Mutating a minibinder against the clostridial protease Prp

The binder covers a mostly helical surface of Prp, a ribosomal processing cysteine protease from Clostridia. A loop lies at one end of this surface, small and hydrophobic side chains line the middle, and acidic ones mark the far end. All structures and binding outcomes here are computed predictions, and nothing has been measured.

Target sequence: MISADLYLSANEEIIGFEFSGHAFFADSGKDIVCAAASVLATTTVNSLELQLDLHNHYTVDEKSGYLKCMLPKDLSQDKFEKAQIILKTLEIGIKSIELNFSQYIKLSHRRWN

Starting binder: MSLRERLREILEEAVREGDAERYFRAALELARETEDIDDLAVVQAEGAAAALEFLAPPASGSSGFSIEEVMREFREFDREFRRIFREKRRRR

Co-folded model of the target and the binder:
């Protein structure tokens, strides 16, 4: 099972995300749910880099099937608002997968302190 | 013709022919020719959309794609695209 976690601020804004679970990277070439989740996660971290010029915003461990991404605390308001669009798009994509494949992926919202 | 329209035409042919490698190779060639950072973001987004389309269940009358092949091609595209983008960003 893939765990997809969205990290929320006190204002319910998305400030980061994490994908984990045995199947995330290691099985993405064999499983359509793993493959789709991997495409969504990879595109999201790359969009944050390409469109918002973020660096060092994520870590990956392909062997354990782990990716974590956190927004820097010092983003300008303009970049933070654009990041919300990108991260809400990721949320929509995960929810779409989970709707039909709830046995294989679970979306959770977690407060970040 | 816009960059997005060119990529969509290539995608339609790749789907019709069952050839995901053709799509990703063409997308990388367009990325190498593209200097505008905003246009590069379009290539990246269209590449992700294409990967998801190749992974989707086939429509009636069309072939499905191998998940392993699509993911191999997408990961290579992603790696090369990021290299191209970082190179072009340094030149600014």
């Amino acid at each position: 099972m893939i765990s997809a976690d969205l990290y929320l601020s006190a204002n319910e804004e998305i400030i980061g995300f994490e994908f984990s679970g045995h199947a995330f990277f290691a099985d993405s070439g064999k499983d359509i749910v793993c493959a789709a989740a991997s495409v969504l996660a990879t595109t999201t971290v790359n969009s944050l880099e390409l469109q918002l010029d973020l660096h060092n915003h994520y870590t990956v461990d392909e062997k354990s099937g782990y990716l974590k991404c956190m927004l820097p605390k010092d983003l300008s308001q303009d970049k933070f608002e654009k990041a919300q669009i990108i991260l809400k798009t990721l949320e929509i994509g995960i929810k779409s997968i989970e709707l039909n494949f709830s046995q294989y992926i679970k979306l959770s919202h977690r407060r970040w302190n | 013709m816009s960059l997005r329209e060119r990529l969509r035409e290539i995608l339609e042919e790749a789907v019709r022919e069952g050839d995901a490698e053709r799509y990703f190779r063409a997308a990388l060639e367009l990325a190498r020719e593209t200097e505008d950072i905003d246009d590069l973001a379009v290539v990246q987004a269209e590449g992700a959309a294409a990967a998801l389309e190749f992974l989707a269940p086939p429509a009636s009358g069309s072939s499905g794609f191998s998940i392993e092949e699509v993911m191999r091609e997408f990961r290579e595209f992603d790696r090369e695209f990021r290299r191209i983008f970082r190179e072009k960003r340094r030149r600014r």

The binder's third and fourth helices make the contacts. Each mutant is compared with the parent sequence, meaning the best design so far. Mutations are always in the binder.

The first mutant combines Q44->N and P58->I. Q44 rests against target N46 and L50, while P58 has no steady contact. This binder should bind far more avidly than the parent sequence, and both mutations are carried forward. N44 hydrogen-bonds to target N46 and the backbone of T43, and binder I37 and L40 now reach target L50. The shorter amide may fit more closely, but I58, though still without steady contact, could also contribute.

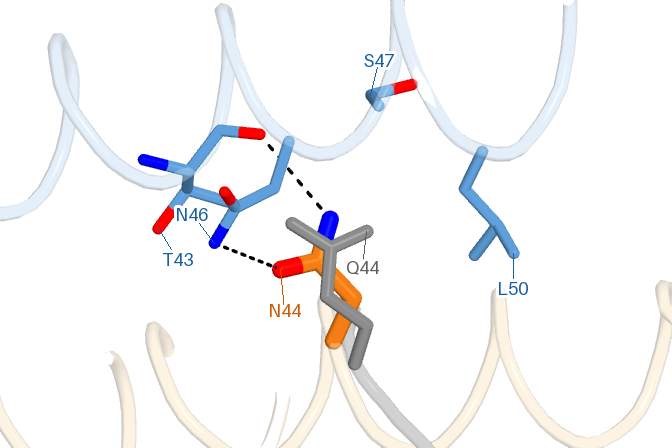
Q44->N near target T43, N46, S47 and L50, with the old side chain gray, the new one orange and the target blue. These views use one predicted model apiece and draw its polar contacts as dashes; a bond that most other predictions lack is treated as absent in the text.

Next come A48->I and I58->W. A48 sits against target T43, and I58 has no regular partner. The pair is expected to lower affinity sharply and is dropped. No reliable complex emerges. Isoleucine may crowd the target helix, though the tryptophan could also be responsible.

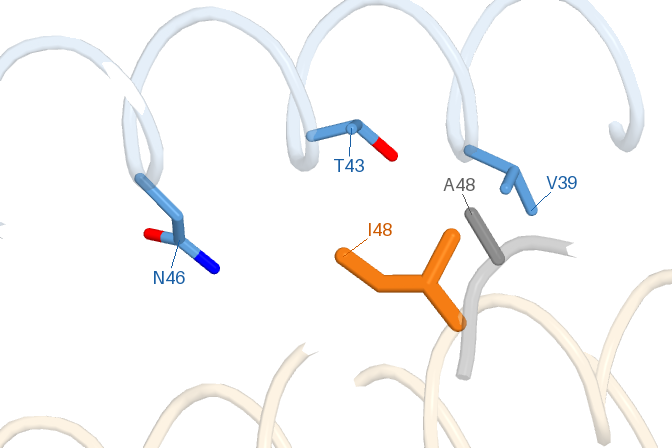
A48->I beside target V39, T43 and N46.

F81->W enlarges a ring that only grazes target N46 and L50. The predicted grip loosens, so F81 stays. W81 does lean on both residues, but neighboring contacts are lost, including that of binder L40 with target L50. The larger ring probably disturbs the packing around it.

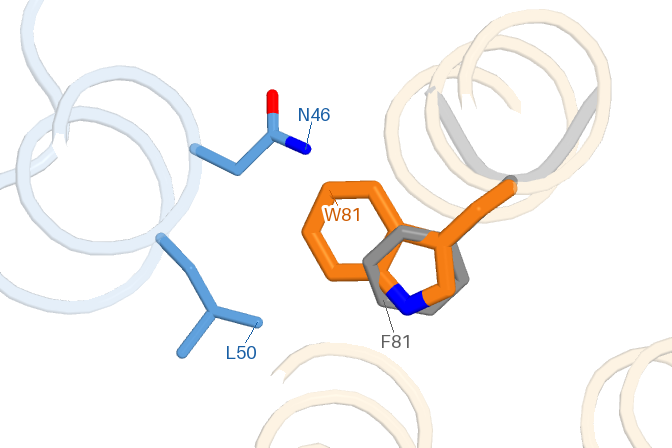
F81->W beside target N46 and L50.

L55->T and I67->W alter the loop end, where L55 meets target I32 and A35, and I67 lies along target K30, D31 and I32. The predicted outcome is a large loss of binding, and neither is kept. The binder's placement becomes uncertain. Threonine may cover too little hydrophobic surface, or tryptophan may not fit.

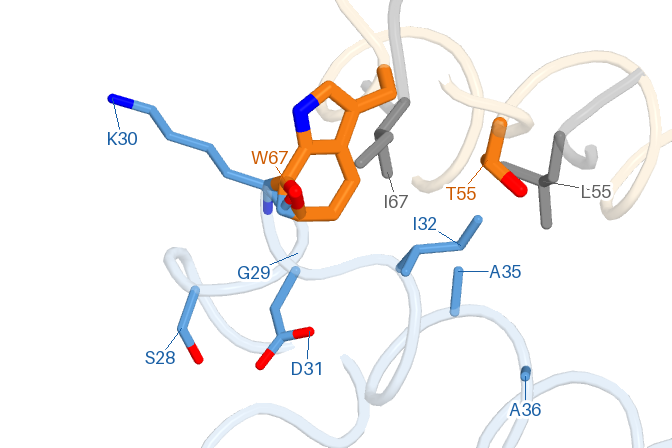
L55->T and I67->W near target residues S28 to I32, A35 and A36.

I67->V shortens the same isoleucine, together with F85->M, which replaces a ring touching target N46, E49 and L50. This binder should bind about as avidly as the parent sequence, which is retained. V67 still reaches target D31 and I32, and M85 reaches E49 and L50, apparently preserving enough hydrophobic contact.

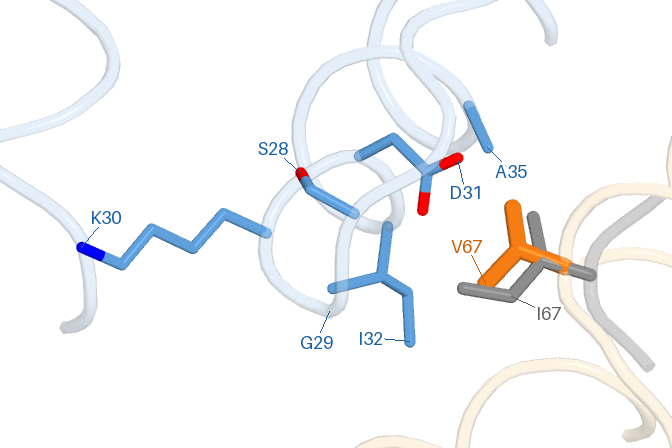
I67->V near target residues S28 to I32 and A35.

A51->L and D78->F change the middle of the interface. A51 touches target V39, and D78 hydrogen-bonds to target N46. Affinity is expected to fall steeply, and the pair is discarded. No dependable binding arrangement is found. Both add bulk, and phenylalanine cannot supply the hydrogen bond, so either could be the cause.

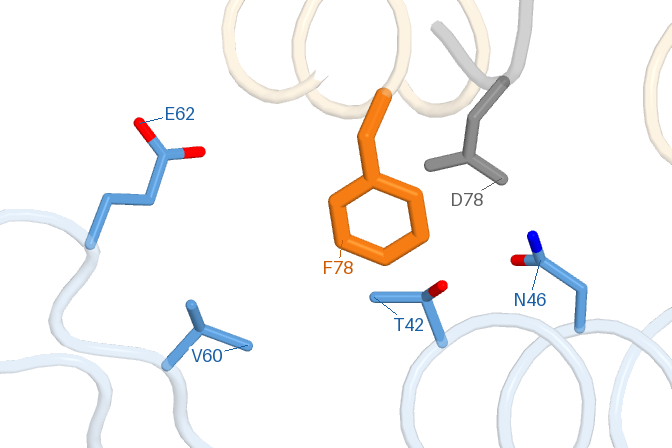
D78->F near target T42, N46, V60 and E62.

R89->M replaces an arginine that forms salt bridges with target E49 and D53 and a hydrogen bond with H55. The modelled grip tightens, and M89 joins the parent sequence. Methionine lies against target L50 and D53. Covering the leucine may be worth more than exposed salt bridges, which compete with water. At the opposite end, binder E68 and R75 regain hydrogen bonds to the target loop that the starting design had.

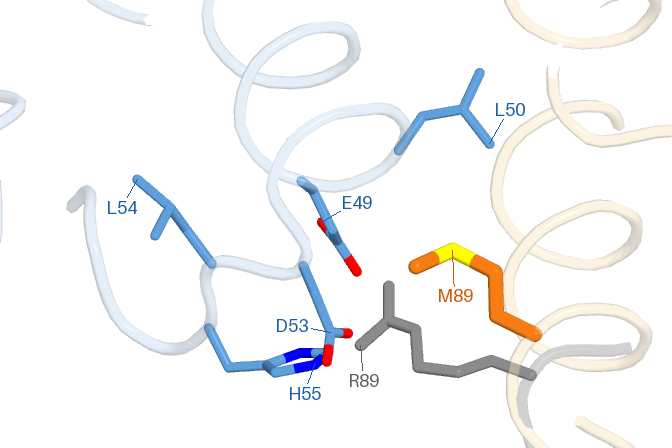
R89->M near target E49, L50, D53, L54 and H55.

I67->V is now paired with R86->H. In this parent, I67 spans target G29 to I32, and R86 forms a salt bridge with target E49. The computed outcome is a loss of binding, so both are set aside. V67 keeps most of its loop contacts, while H86 offers E49 a hydrogen bond instead. Histidine is shorter and mostly uncharged, making the missing salt bridge a plausible cause.

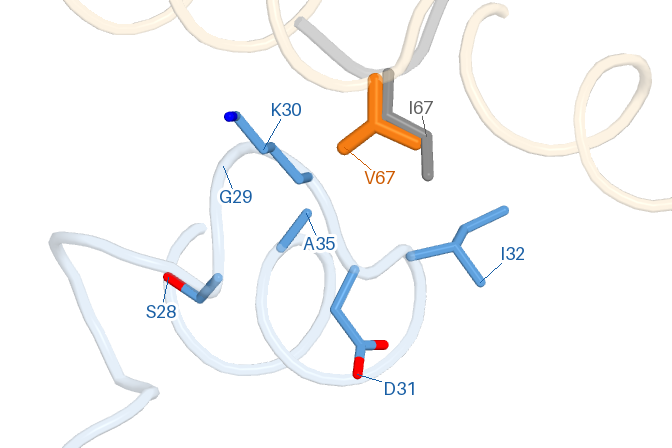
I67->V beside the target's S28 to I32 stretch and A35.

R75->F and F81->L follow. R75 hydrogen-bonds to target S28, and F81 just brushes target L50. This binder should bind much less avidly than the parent sequence and goes no further. Its position on the target is unresolved. Phenylalanine may suit the polar loop poorly, or F81 may support the binder's own fold.

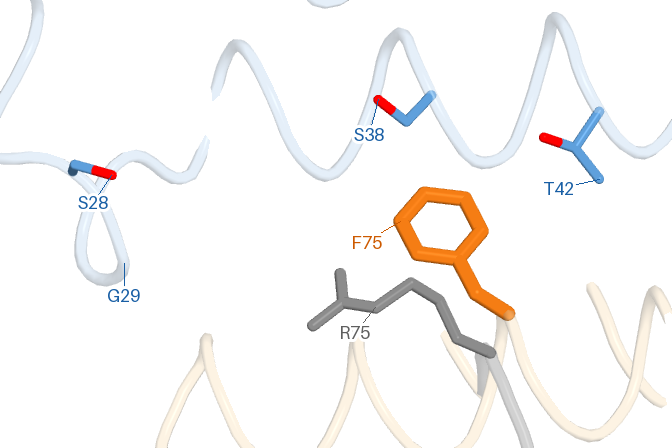
R75->F near target S28, G29, S38 and T42.

A48->G removes the methyl group facing target T43, while I67->V trims the side chain along target G29 to I32. Together they are expected to leave affinity intact, and the parent sequence stands. G48 only skims target V39 and T43, V67 holds D31 and I32, and the loop hydrogen bonds from binder E68 and R75 disappear. Both positions seem able to spare a little volume.

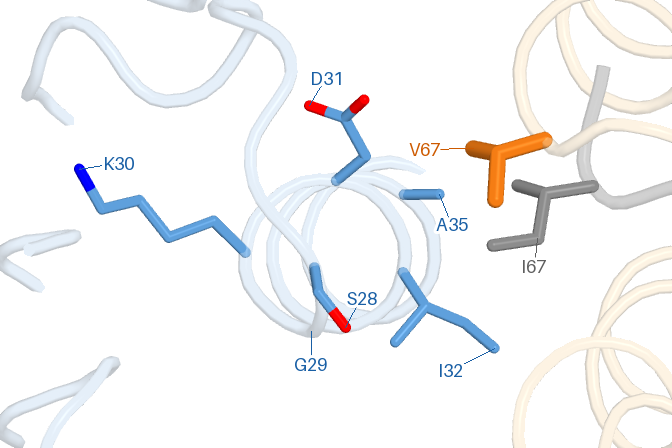
I67->V with target S28, G29, K30, D31, I32 and A35.

A59->L and M89->F add bulk at opposite ends. A59 lightly contacts target I32, and M89 meets target L50 and D53. The predicted grip loosens greatly, and neither is adopted. No trustworthy complex is obtained. Leucine may lack room, or a rigid ring may fit less well than flexible methionine.

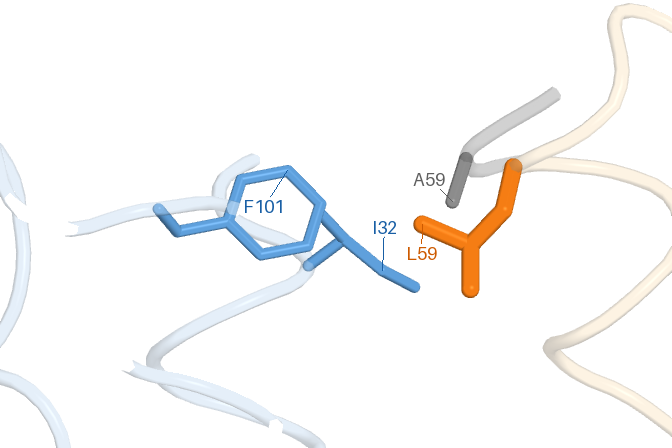
A59->L near target I32 and F101.

M71->I changes a residue nestled against target S28, G29, A35 and V39. The predicted outcome is a large loss of binding, so M71 remains. The mutant has no well-defined placement. Isoleucine is also hydrophobic, which suggests that shape matters: it branches near the backbone and lacks methionine's reach.

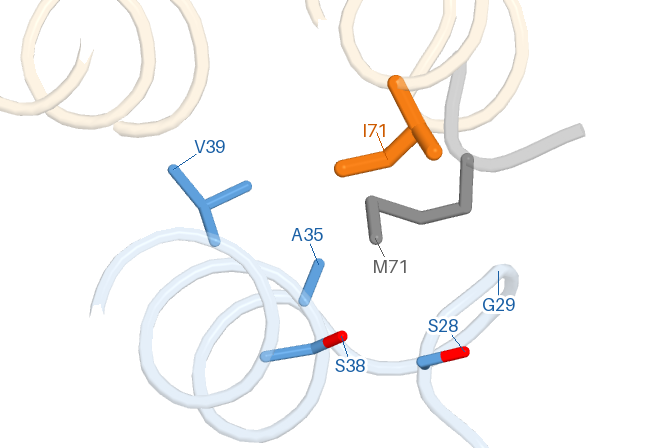
M71->I among target S28, G29, A35, S38 and V39.

I67->S and F85->L alter the contacts with target G29 to I32 and with target N46, E49 and L50, respectively. This binder should bind far less avidly than the parent sequence and is dropped. It cannot be placed with confidence. Serine gives up the hydrophobic surface that valine preserves, although leucine at 85 may share the blame.

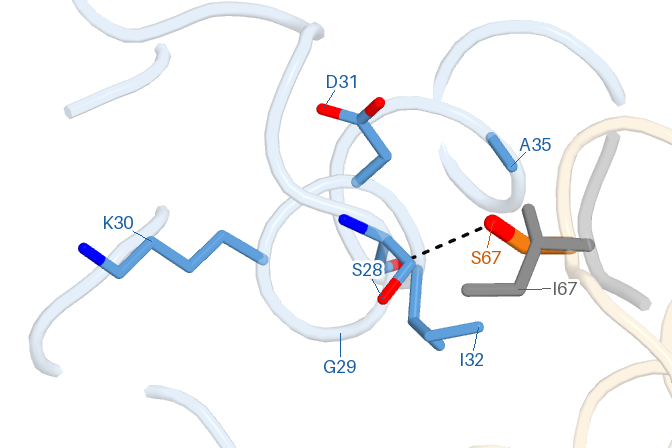
I67->S near target residues S28 to I32 and A35.

R86->H, this time alone, replaces the salt-bridge partner of target E49. It is expected to lower affinity sharply, so R86 stays. H86 hydrogen-bonds to E49, and binder M89 loses contact with target L50. This supports a need for arginine's charge and length, though the contacts do not clearly explain why the loss is milder alongside I67->V.

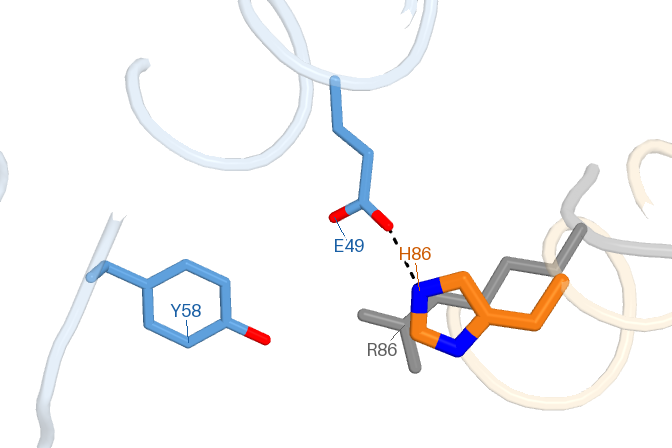
R86->H near target E49 and Y58.

A48->L comes with E68->D. A48 faces target T43, and the backbone of E68 hydrogen-bonds to that of target G29. The modelled grip loosens considerably, and both are discarded. No convincing complex forms. Aspartate could in principle keep a backbone bond, so crowding at 48 seems likelier, but aspartate is also less favorable in a helix.

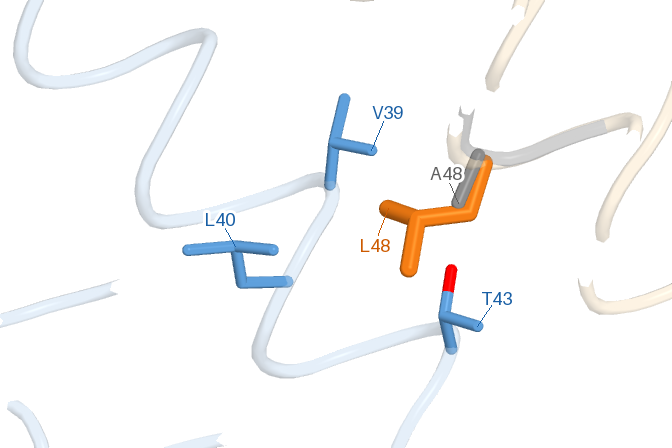
A48->L, laid onto the parent's pose, near target V39, L40 and T43.

A41->M and A48->V enlarge the alanines touching target Q51 and T43, respectively. The computed outcome is a large loss of binding, and the parent sequence is unchanged. The placement is again unreliable. Every mutant with a larger residue at 48 fares badly, suggesting a tight space, although each carries a second mutation.

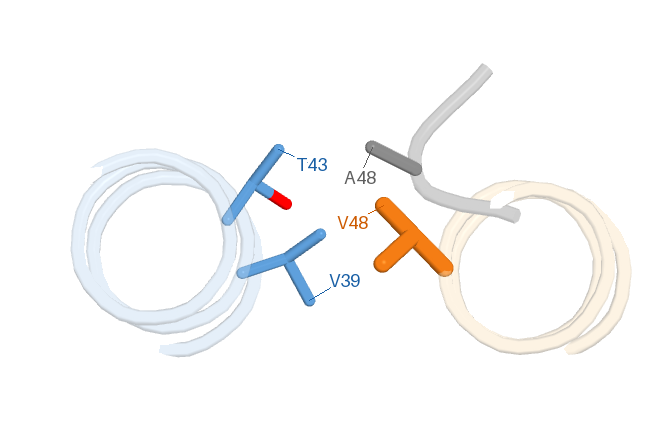
A48->V beside target V39 and T43.

I67->V alone shortens the side chain lying along target G29 to I32. This binder should bind about as avidly as the parent sequence, so I67 is kept. V67 retains target D31 and I32, while the loop hydrogen bonds from binder E68 and R75 vanish. Those bonds therefore appear dispensable.

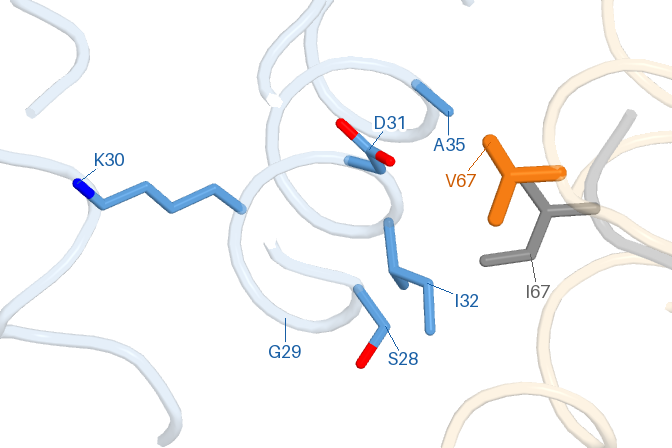
I67->V next to the target's S28 to I32 stretch and A35.

The best design overall carries Q44->N, P58->I and R89->M. It has a confidently modelled interface and is predicted to bind far better than the starting binder.

Final binder: MSLRERLREILEEAVREGDAERYFRAALELARETEDIDDLAVVNAEGAAAALEFLAPIASGSSGFSIEEVMREFREFDREFRRIFREKMRRR

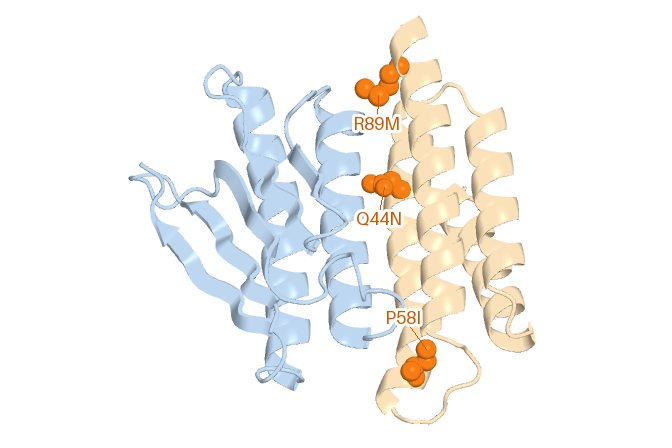
The final complex, with the target pale blue, the binder pale orange and the side chains that differ from the start as orange spheres.

The predictions favor hydrophobic cover at both ends of this surface. At the loop end, the binder does best with a long, unbranched methionine at 71 and isoleucine or valine at 67, with L55 also covering target I32. At the far end, binder I37, L40, F85 and M89 surround target L50, and arginine at 86 pairs with target E49.

In the middle, the favored design has small residues at 48 and 51 against target T43 and V39, with binder N44 hydrogen-bonding to the backbone of target T43, and D78 and R82 to target N46. The clearest changes to avoid are isoleucine at 71, tryptophan at 81 and histidine at 86. Added bulk at 48 or 51 and serine or tryptophan at 67 also look unfavorable, though that evidence comes only from paired mutations.